Researcher: The target is a DUF3489 domain-containing protein from Sphingomonadales.

Target sequence: MSRTTRKAAEQANTSPEPTTKIGTVTALLQRKIGATLAEMMDATGWQPHSTRAVLTGLRKKGHVLEKSKRDDATCYRIVELA

Starting antibody Fv: VH: QVHLVQSGSELKKPGASVKVSCKASGYTFTDLSIKWVRQAPGQGLEWMGWILPYDGQTAYAQGFTGRFVFSLDTSVDTAFLEISSLKTEDTGIYYCATEKFTIEDGILIRLSPFSVWGRGTLVTVSS VL: QSVLTQPPSASGTPGQSVNISCSGSSSNFREPDVYWYQQLPGTAPKLLIYRDDERSSGVPDRFSGSKSDTSASLAISGLRSEDEADYYCATYDFSLAAFLFGGGTKLTVL

Backbone model:
């Protein structure tokens, strides 16, 4: 197999991170109960710093976030869309 | 400490234009959207939309996508509402509003919505 | 547009309690928070209640909010003459990406 075949296999094996992960997080955040960092990480497989960066990015796009507590964990919630 | 100061009342004829200003202070202007609300005489509050000073992004409620334009001057922390081709039904008080907020781990979090309002600008359109 | 319906007026005497209703579709109440604003004559609106039932800073505890699947209520106990104002409910509509205000209720304290 040439390097071209290996690149095609790598692209197939590393399917691009679809906007559905951001869509999944956005849907979780629109619930009345919102989502904790752990819940967003569990749904996406993201690390904590990447998940916080997405929250910052949502705000910069014009989404409005509020926080609350559920048990002892911080919850984030989208209260207005861009 | 967030404060919004609006320009004074305006008397216009139909067909003219008006530009209402809303000067912000007490926070970093690019952090929060400025929202606009209309109140016609004897009527209720009507959401018009918002502008985000971070990148100038705007959103307009249905019914406000034509003659109404939000803009900014970030050098003086001021938002503007311009209304062109004025009609008598544009008569009313125009408010700007924003939120109280905090920043945690680089994430801007709203504490309370529509909690900071300008005093309103009366625009009267009569022939 | 009045997607949120409020009675146009309400009244009470000093010391009484009054409720101001706000009704609409479940999509405006189930997920979105309900807000209440007071507008004294000649002034800008002031936030009273957010997150359905939380009082804004400086709002006396005689103001309270409640919500069901299709309606919300602002209760004012111990009415005082300074409570005479217009009261608006509001919710965020995610499908419209817009706030909706109720038509307002003029409260008279007799």
């Amino acid at each position: 197999m040439s390097r071209t075949t290996r690149k095609a296999a790598e692209q197939a094996n590393t399917s691009p991170e679809p906007t559905t992960k951001i869509g999944t997080v956005t849907a979780l955040l629109q619930r009345k109960i919102g989502a904790t960092l752990a819940e967003m990480m569990d749904a996406t497989g993201w690390q904590p710093h990447s998940t916080r960066a997405v929250l910052t990015g949502l705000r910069k796009k014009g989404h409005v976030l509020e926080k609350s507590k559920r048990d002892d964990a911080t919850c984030y919630r989208i209260v207005e869309l861009a | 400490q967030v404060h919004l100061v609006q320009s004074g009342s305006e008397l216009k004829k139909p067909g003219a234009s008006v530009k209402v200003s809303c000067k912000a202070s007490g926070y970093t202007f690019t952090d929060l959207s400025i929202k606009w609300v209309r109140q016609a005489p004897g009527q209720g509050l009507e959401w018009m939309g918002w502008i985000l000073p971070y990148d100038g992004q705007t959103a307009y409620a249905q019914g406000f996508t034509g003659r109404f334009v939000f803009s900014l001057d970030t050098s003086v922390d001021t938002a503007f509402l311009e209304i062109s081709s004025l009609k008598t039904e544009d008569t009313g008080i125009y408010y700007c509003a924003t939120e109280k907020f905090t920043i945690e781990d680089g994430i801007l979090i709203r504490l309370s919505p529509f909690s900071v309002w300008g005093r309103g600008t009366l625009v009267t359109v009569s022939s | 547009q009045s997607v949120l319906t409020q009675p146009p007026s309400a009244s009470g005497t000093p010391g009484q309690s009054v409720n101001i209703s706000c009704s609409g579709s479940s999509s405006n109440f189930r997920e979105p928070d309900v807000y209440w604003y007071q507008q004294l004559p000649g002034t800008a609106p002031k936030l009273l209640i957010y997150r359905d039932d939380e009082r804004s800073s400086g709002v006396p505890d005689r103001f309270s909010g409640s919500k069901s699947d299709t309606s919300a209520s602002l209760a004012i106990s111990g009415l005082r003459s300074e409570d005479e104002a217009d009261y608006y409910c509001a919710t965020y509509d995610f499908s419209l990406a817009a706030f909706l205000f109720g038509g307002g209720t003029k409260l008279t304290v007799l």

Modeller: Every structure and binding effect discussed here is a computational prediction, not a measurement.

Researcher: With each chain numbered sequentially, H: and L: marking the antibody's heavy and light chains, and target residues unprefixed, how does H:Asp105Val/L:Phe94Leu fare?

Modeller: It is predicted to destabilize the complex severely. L:Phe94 in CDR-L3 rests against Gln30, Ile78, Val79 and Leu81, while H:Asp105 in CDR-H3 has no lasting partner. The variant cannot be placed reliably on the target. Leucine may cover that largely hydrophobic patch less well than a ring, but either mutation could be responsible.

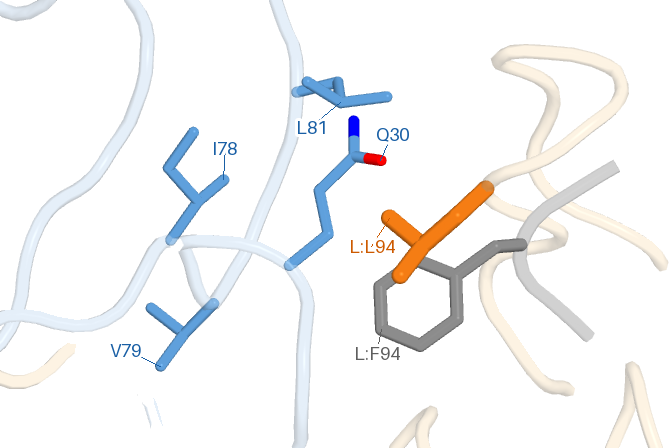
L:Phe94Leu is shown with the old side chain gray, the new one orange, and target residues Gln30, Ile78, Val79 and Leu81 blue. The close-ups each come from a single predicted structure, whose polar contacts are dashed; the text counts only contacts that most of the models share.

Researcher: What about L:Asp33Gly/L:Phe94Asp?

Modeller: The modelled interface deteriorates sharply, and no dependable binding arrangement emerges. Glycine cannot keep the salt bridges that L:Asp33, in CDR-L1, makes with Lys32 and Arg77. Aspartate at L:94 brings a charge to a mostly nonpolar patch, where shedding water would be costly. Both are plausible causes.

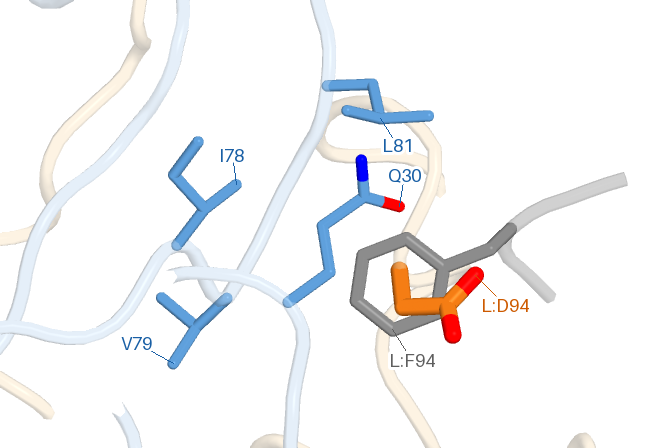
L:Phe94Asp is laid onto the earlier design's pose beside Gln30, Ile78, Val79 and Leu81.

Researcher: And H:Gly106Ser/L:Phe99Val?

Modeller: This pair is predicted to be tolerated, with no gain, so the starting design remains the incumbent, the best so far. Glycine and serine at H:106 in CDR-H3 both merely graze Thr56. In CDR-L3, the shorter valine gives up the contact between L:Phe99 and Glu80, apparently at little cost.

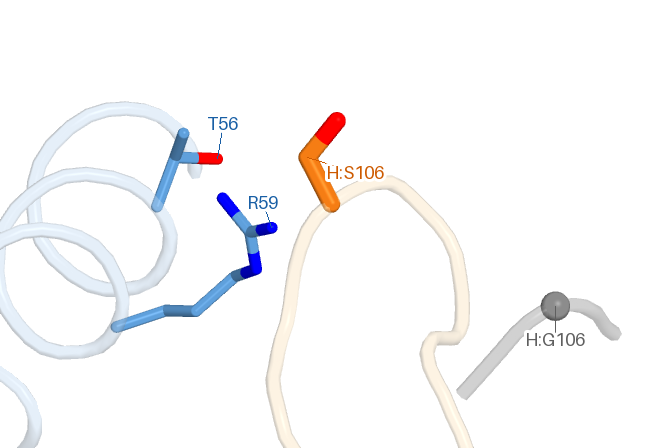
H:Gly106Ser appears near Thr56 and Arg59, with the old binder laid onto the new pose.

Researcher: What does H:Asp55Ser do?

Modeller: It is predicted to stabilize the complex, and the variant becomes the incumbent. The CDR-H2 aspartate only brushes Lys60, and serine has no persistent contact. Elsewhere, H:Arg110 settles against Glu80, while H:Gln57 loses its hydrogen bond to the Lys61 backbone and L:Phe94 leaves Gln30. These mixed shifts do not clearly explain the gain.

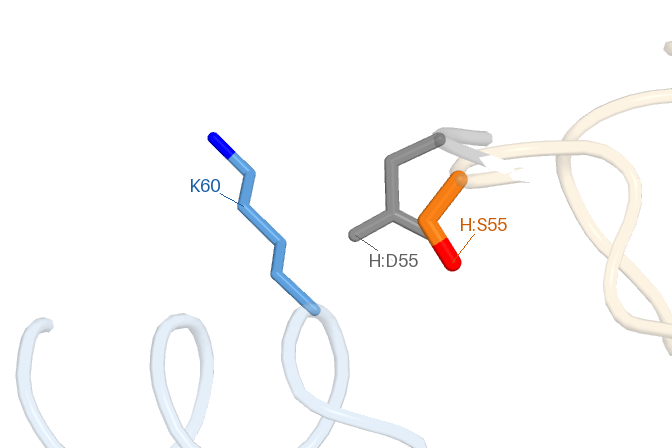
H:Asp55Ser is shown with Lys60.

Researcher: How does H:Ile109Lys compare with that incumbent?

Modeller: It is predicted to be highly damaging. The CDR-H3 isoleucine lies against Glu66, Lys67 and Tyr76, whereas the lysine variant has no trustworthy placement. The likely problem is trading branched, nonpolar packing for a positive charge right beside Lys67.

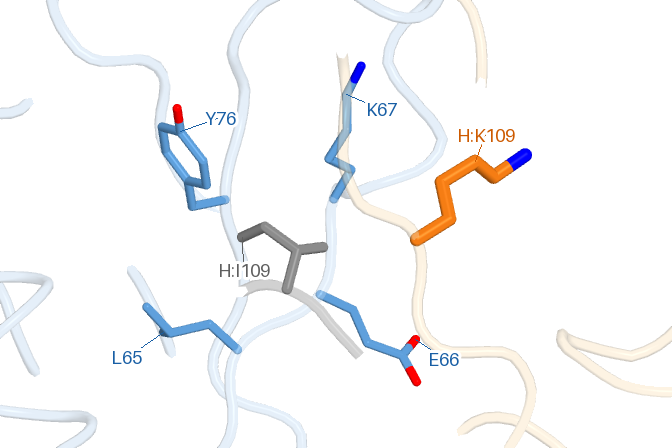
H:Ile109Lys is laid onto the earlier design's pose among Leu65, Glu66, Lys67 and Tyr76.

Researcher: What happens with H:Leu111Pro?

Modeller: The modelled interface holds level, and the incumbent stays. Either residue at this CDR-H3 position makes only glancing contact with Glu66. Neighbouring H:Arg110 loses its salt bridge to Glu66 and its packing against Glu66 and Glu80, while L:Phe94 regains Gln30. That particular salt bridge therefore seems dispensable here.

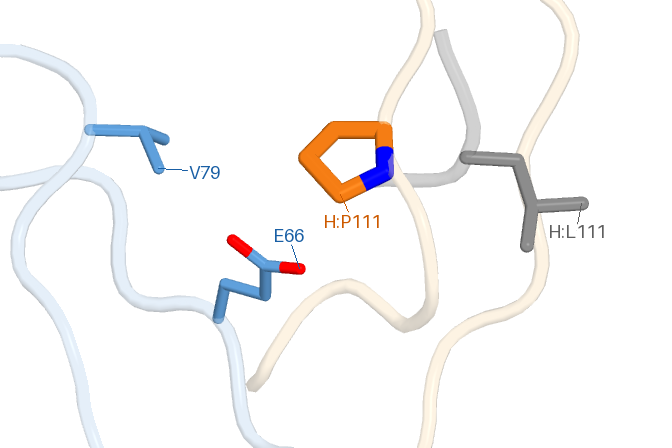
H:Leu111Pro appears near Glu66 and Val79, with the old binder laid onto the new pose.

Researcher: And H:Phe101Tyr/L:Phe99His?

Modeller: The modelled interface improves, and both mutations are carried forward. Histidine at L:99 still lies against Glu80 and adds a hydrogen bond to it, which phenylalanine's ring cannot offer. H:101 in CDR-H3 has no consistent target contact before or after. The new bond is an appealing explanation, although this pair does not isolate it.

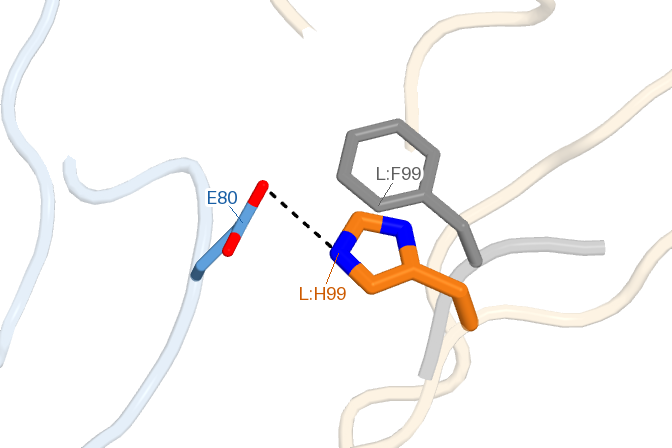
L:Phe99His is shown with Glu80.

Researcher: What comes of H:Tyr54Glu/H:Phe114Asp?

Modeller: The combination is predicted to be advantageous and becomes the incumbent. In CDR-H2, tyrosine's packing against Lys60 gives way to a glutamate salt bridge with Arg59, a sensible match for this basic helix. H:114 in CDR-H3 has no regular partner in either form.

Contacts also shift elsewhere: H:Ala59 meets Ala82, H:Ile103 meets Arg59, and H:Ile107 trades Arg52 for Leu65, while H:Gly106 loses a backbone hydrogen bond to Thr56 and H:Ile109 leaves Glu66. Charge pairing may help, but neither mutation can take sole credit.

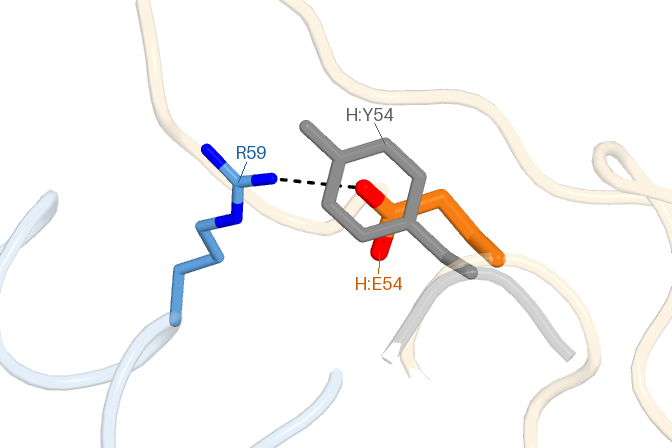
H:Tyr54Glu appears beside Arg59, with the old binder laid onto the new pose.

Researcher: How about L:Asp33Asn?

Modeller: That is predicted to destabilize the complex greatly. Aspartate bridges to Lys32 and Arg77, despite lying near the like-charged Glu66, whereas asparagine holds no stable contact. The salt bridge from L:Asp52 to Lys32 disappears too. Since asparagine is nearly the same size, the negative charge is probably what matters.

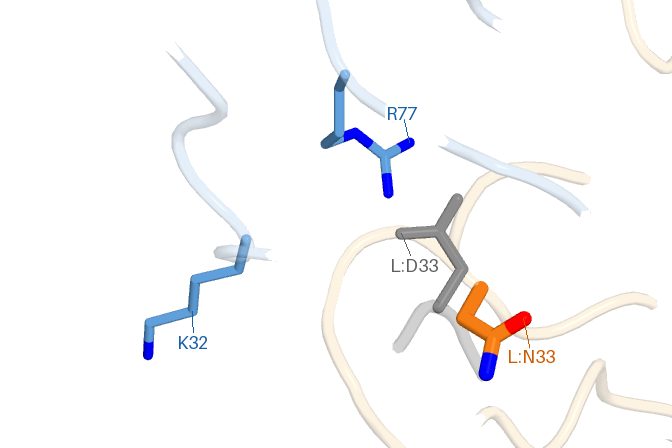
L:Asp33Asn is shown with Lys32 and Arg77.

Researcher: What is the prediction for H:Gln57Leu/H:Pro113Ala?

Modeller: It is predicted to be tolerated, without displacing the incumbent. There, H:Gln57 in CDR-H2 again has its hydrogen bond to the Lys61 backbone, while leucine only skims Lys61 and Gly62. Proline and alanine at H:113 in CDR-H3 both scarcely reach Glu66. Neither that bond nor proline's rigidity looks essential.

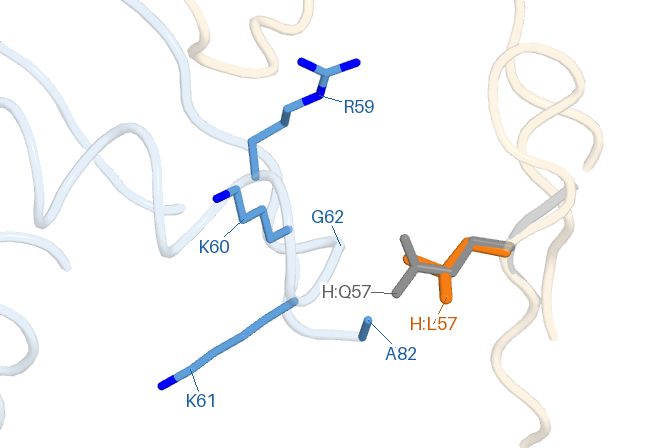
H:Gln57Leu is shown with Arg59, Lys60, Lys61, Gly62 and Ala82.

Researcher: And H:Gln57Leu/L:Phe99 in place of histidine, that is, H:Gln57Leu/L:His99Phe?

Modeller: Predicted stability is about unchanged, so the incumbent is kept. Leucine again replaces the backbone hydrogen bond with faint contacts, now from Arg59 to Gly62. The restored phenylalanine keeps neither histidine's bond nor its packing with Glu80, while L:Tyr92 gains packing against Leu81. This cautions against crediting histidine alone for the earlier improvement.

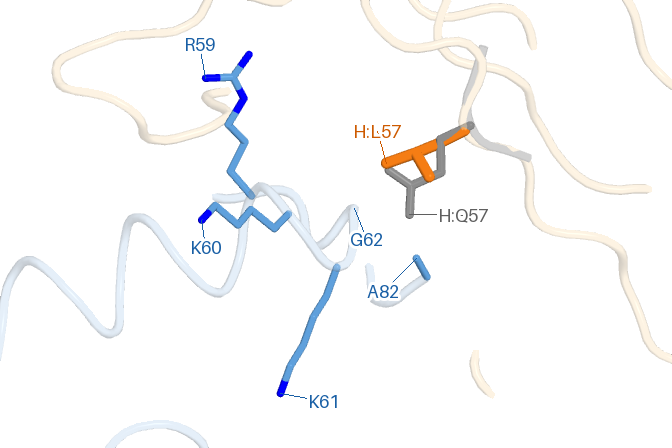
This variant's H:Gln57Leu appears beside Arg59, Lys60, Lys61, Gly62 and Ala82.

Researcher: Where does H:Glu104Asp/H:Ile107Ser land?

Modeller: The modelled interface deteriorates badly. Both positions are in CDR-H3. The shorter acid at H:104 retains the Lys67 salt bridge, but serine abandons isoleucine's packing with Leu55, Leu65 and Tyr76, only brushing Arg52, Leu55 and Thr56. Losing that hydrophobic cover is the likelier cause, and new salt bridges from H:Asp105 to Arg52 and H:Arg110 to Glu80 do not rescue the variant.

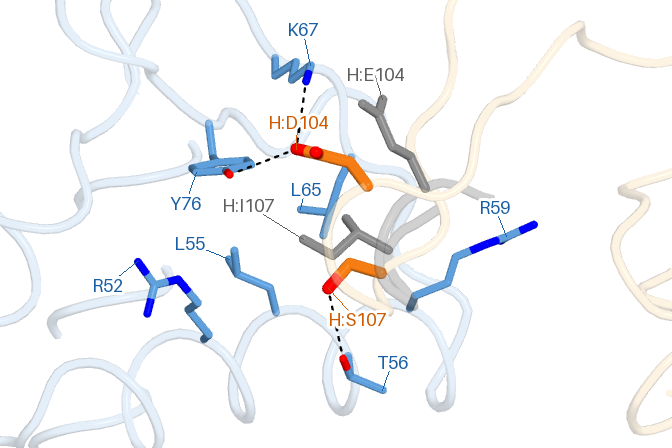
H:Glu104Asp/H:Ile107Ser is shown with Arg52, Leu55, Thr56, Arg59, Leu65, Lys67 and Tyr76.

Researcher: What about L:Glu31Pro/L:Tyr92His?

Modeller: Together they are predicted to be tolerated, and the incumbent stands. L:Glu31 in CDR-L1 leans on Arg31, hydrogen-bonds to the Lys32 backbone and uses its own backbone to bond with Arg77. Proline keeps none of this. Histidine at L:92 in CDR-L3 preserves tyrosine's Glu80 packing and its hydrogen bond to the Leu81 backbone, and adds packing against Leu81. Either the glutamate contributes little or gains elsewhere offset its loss.

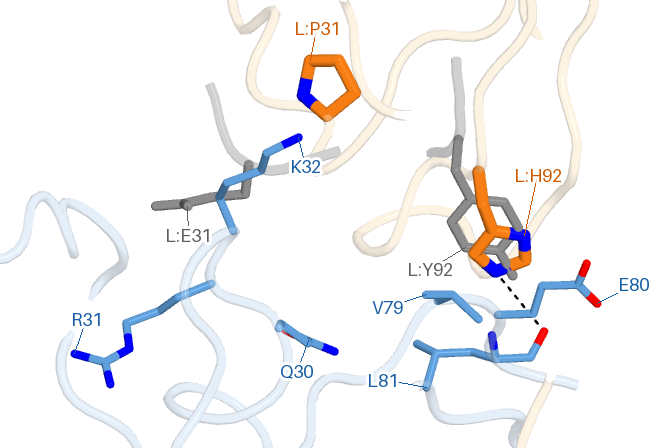
L:Glu31Pro/L:Tyr92His is shown with Gln30, Arg31, Lys32, Val79, Glu80 and Leu81.

Researcher: How does H:Arg110Tyr/L:Arg51Tyr fare?

Modeller: It is predicted to be severely damaging. H:Arg110 in CDR-H3 pairs backbone to backbone with Leu65, lies against Glu66 and Val79, and forms a salt bridge with Glu66, as does L:Arg51 in CDR-L2. With the tyrosines, the binding geometry becomes too uncertain to describe. Removing these positive charges around Glu66 may be the cause, or the rigid rings may fit poorly.

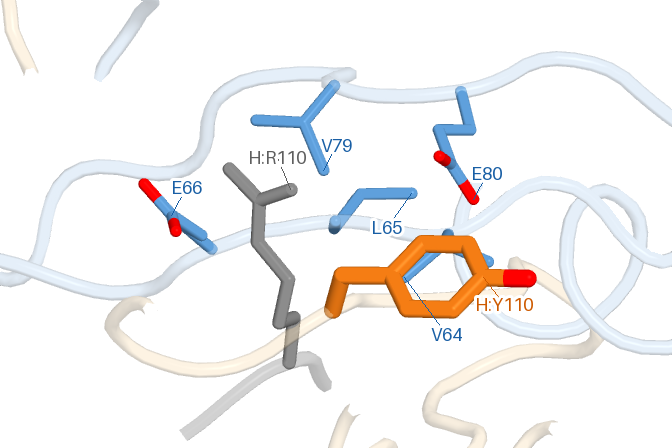
H:Arg110Tyr is laid onto the earlier design's pose beside Val64, Leu65, Glu66, Val79 and Glu80.

Researcher: And L:Tyr92Trp/L:Phe94Tyr?

Modeller: This variant is predicted to destabilize the complex, though less drastically. Tryptophan rests on Glu80 and Leu81 but lacks tyrosine's hydrogen bond to the Leu81 backbone. Tyrosine at L:94 keeps the Gln30 and Leu81 contacts and adds a bond to the Ile78 backbone, while L:His99 loses its bond to Glu80. The bulkier pair may disturb polar contacts around CDR-L3, but their effects cannot be separated.

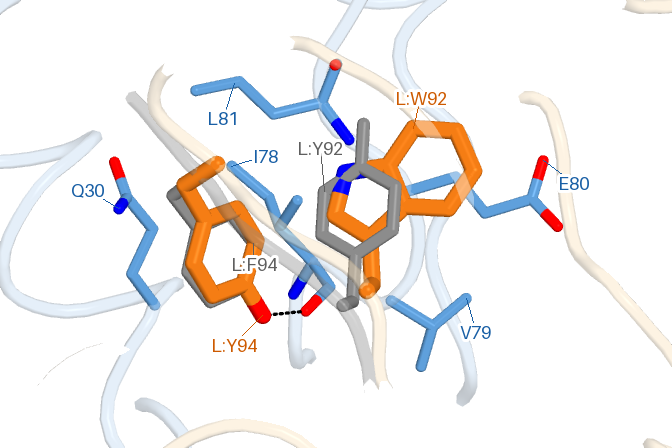
L:Tyr92Trp/L:Phe94Tyr is shown with Gln30, Ile78, Val79, Glu80 and Leu81.

Researcher: What does H:Glu104Asp/H:Arg110Gln do?

Modeller: Here the modelled interface deteriorates steeply. Aspartate again keeps the Lys67 salt bridge. Glutamine retains the backbone bond to Leu65 and meets Val64, but loses arginine's Glu66 salt bridge and its packing with Glu66 and Val79. Arg59 also switches partners from H:Glu54 to H:Glu99.

Since H:Leu111Pro loses the Glu66 bridge without a predicted penalty, arginine's reach and packing may matter along with its charge. H:Glu104Asp is not cleared either, as it appears only in variants that fare poorly.

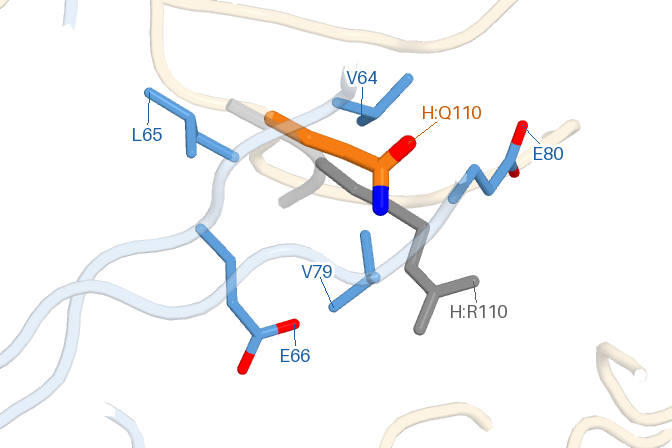
H:Arg110Gln is shown with Val64, Leu65, Glu66, Val79 and Glu80.

Researcher: Which design is best overall?

Modeller: The incumbent carrying H:Tyr54Glu/H:Asp55Ser/H:Phe101Tyr/H:Phe114Asp/L:Phe99His. Its modelled interface improves greatly on the starting design's and is predicted with confidence.

Final sequence: VH: QVHLVQSGSELKKPGASVKVSCKASGYTFTDLSIKWVRQAPGQGLEWMGWILPESGQTAYAQGFTGRFVFSLDTSVDTAFLEISSLKTEDTGIYYCATEKYTIEDGILIRLSPDSVWGRGTLVTVSS VL: QSVLTQPPSASGTPGQSVNISCSGSSSNFREPDVYWYQQLPGTAPKLLIYRDDERSSGVPDRFSGSKSDTSASLAISGLRSEDEADYYCATYDFSLAAHLFGGGTKLTVL

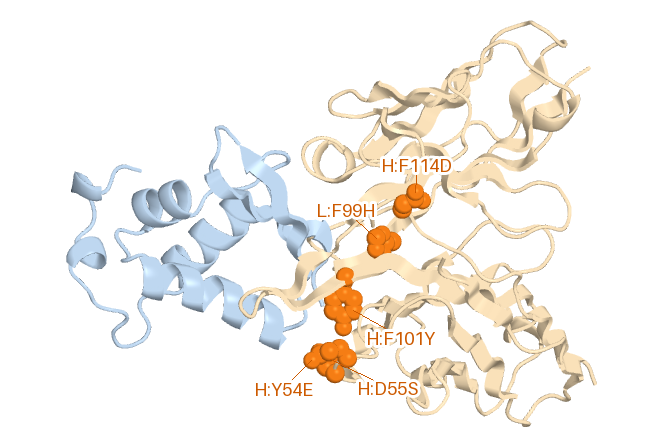
The whole final complex has the target pale blue and the binder pale orange, with side chains that differ from the start as orange spheres.

Researcher: So what does this target want from a binder?

Modeller: The predictions favor a hydrophobic CDR-H3 lying along the target's Leu65 strand, flanked by complementary charges. Single mutations give the clearest evidence: keep nonpolar H:Ile109 against Lys67 and Tyr76, and an acid at L:33 facing Lys32 and Arg77. Paired mutations also support H:Ile107 on Leu55, Leu65 and Tyr76, the long H:Arg110 across Glu66 and Val79, and L:Phe94 near Gln30 and Leu81. At L:92, a ring that can hydrogen-bond to the Leu81 backbone, such as tyrosine or histidine, looks suitable.

The predicted gains come around that core. Serine is favored over aspartate at H:55, while an acid at H:54 facing Arg59 and histidine at L:99 facing Glu80 each belong to a favorable pair. H:57, H:106, H:111, H:113, L:31 and L:99 itself appear to accept some change. The predictions argue against putting charged or small polar residues at the hydrophobic positions, neutralizing L:33, replacing H:Arg110, or enlarging the rings at L:92 and L:94 together.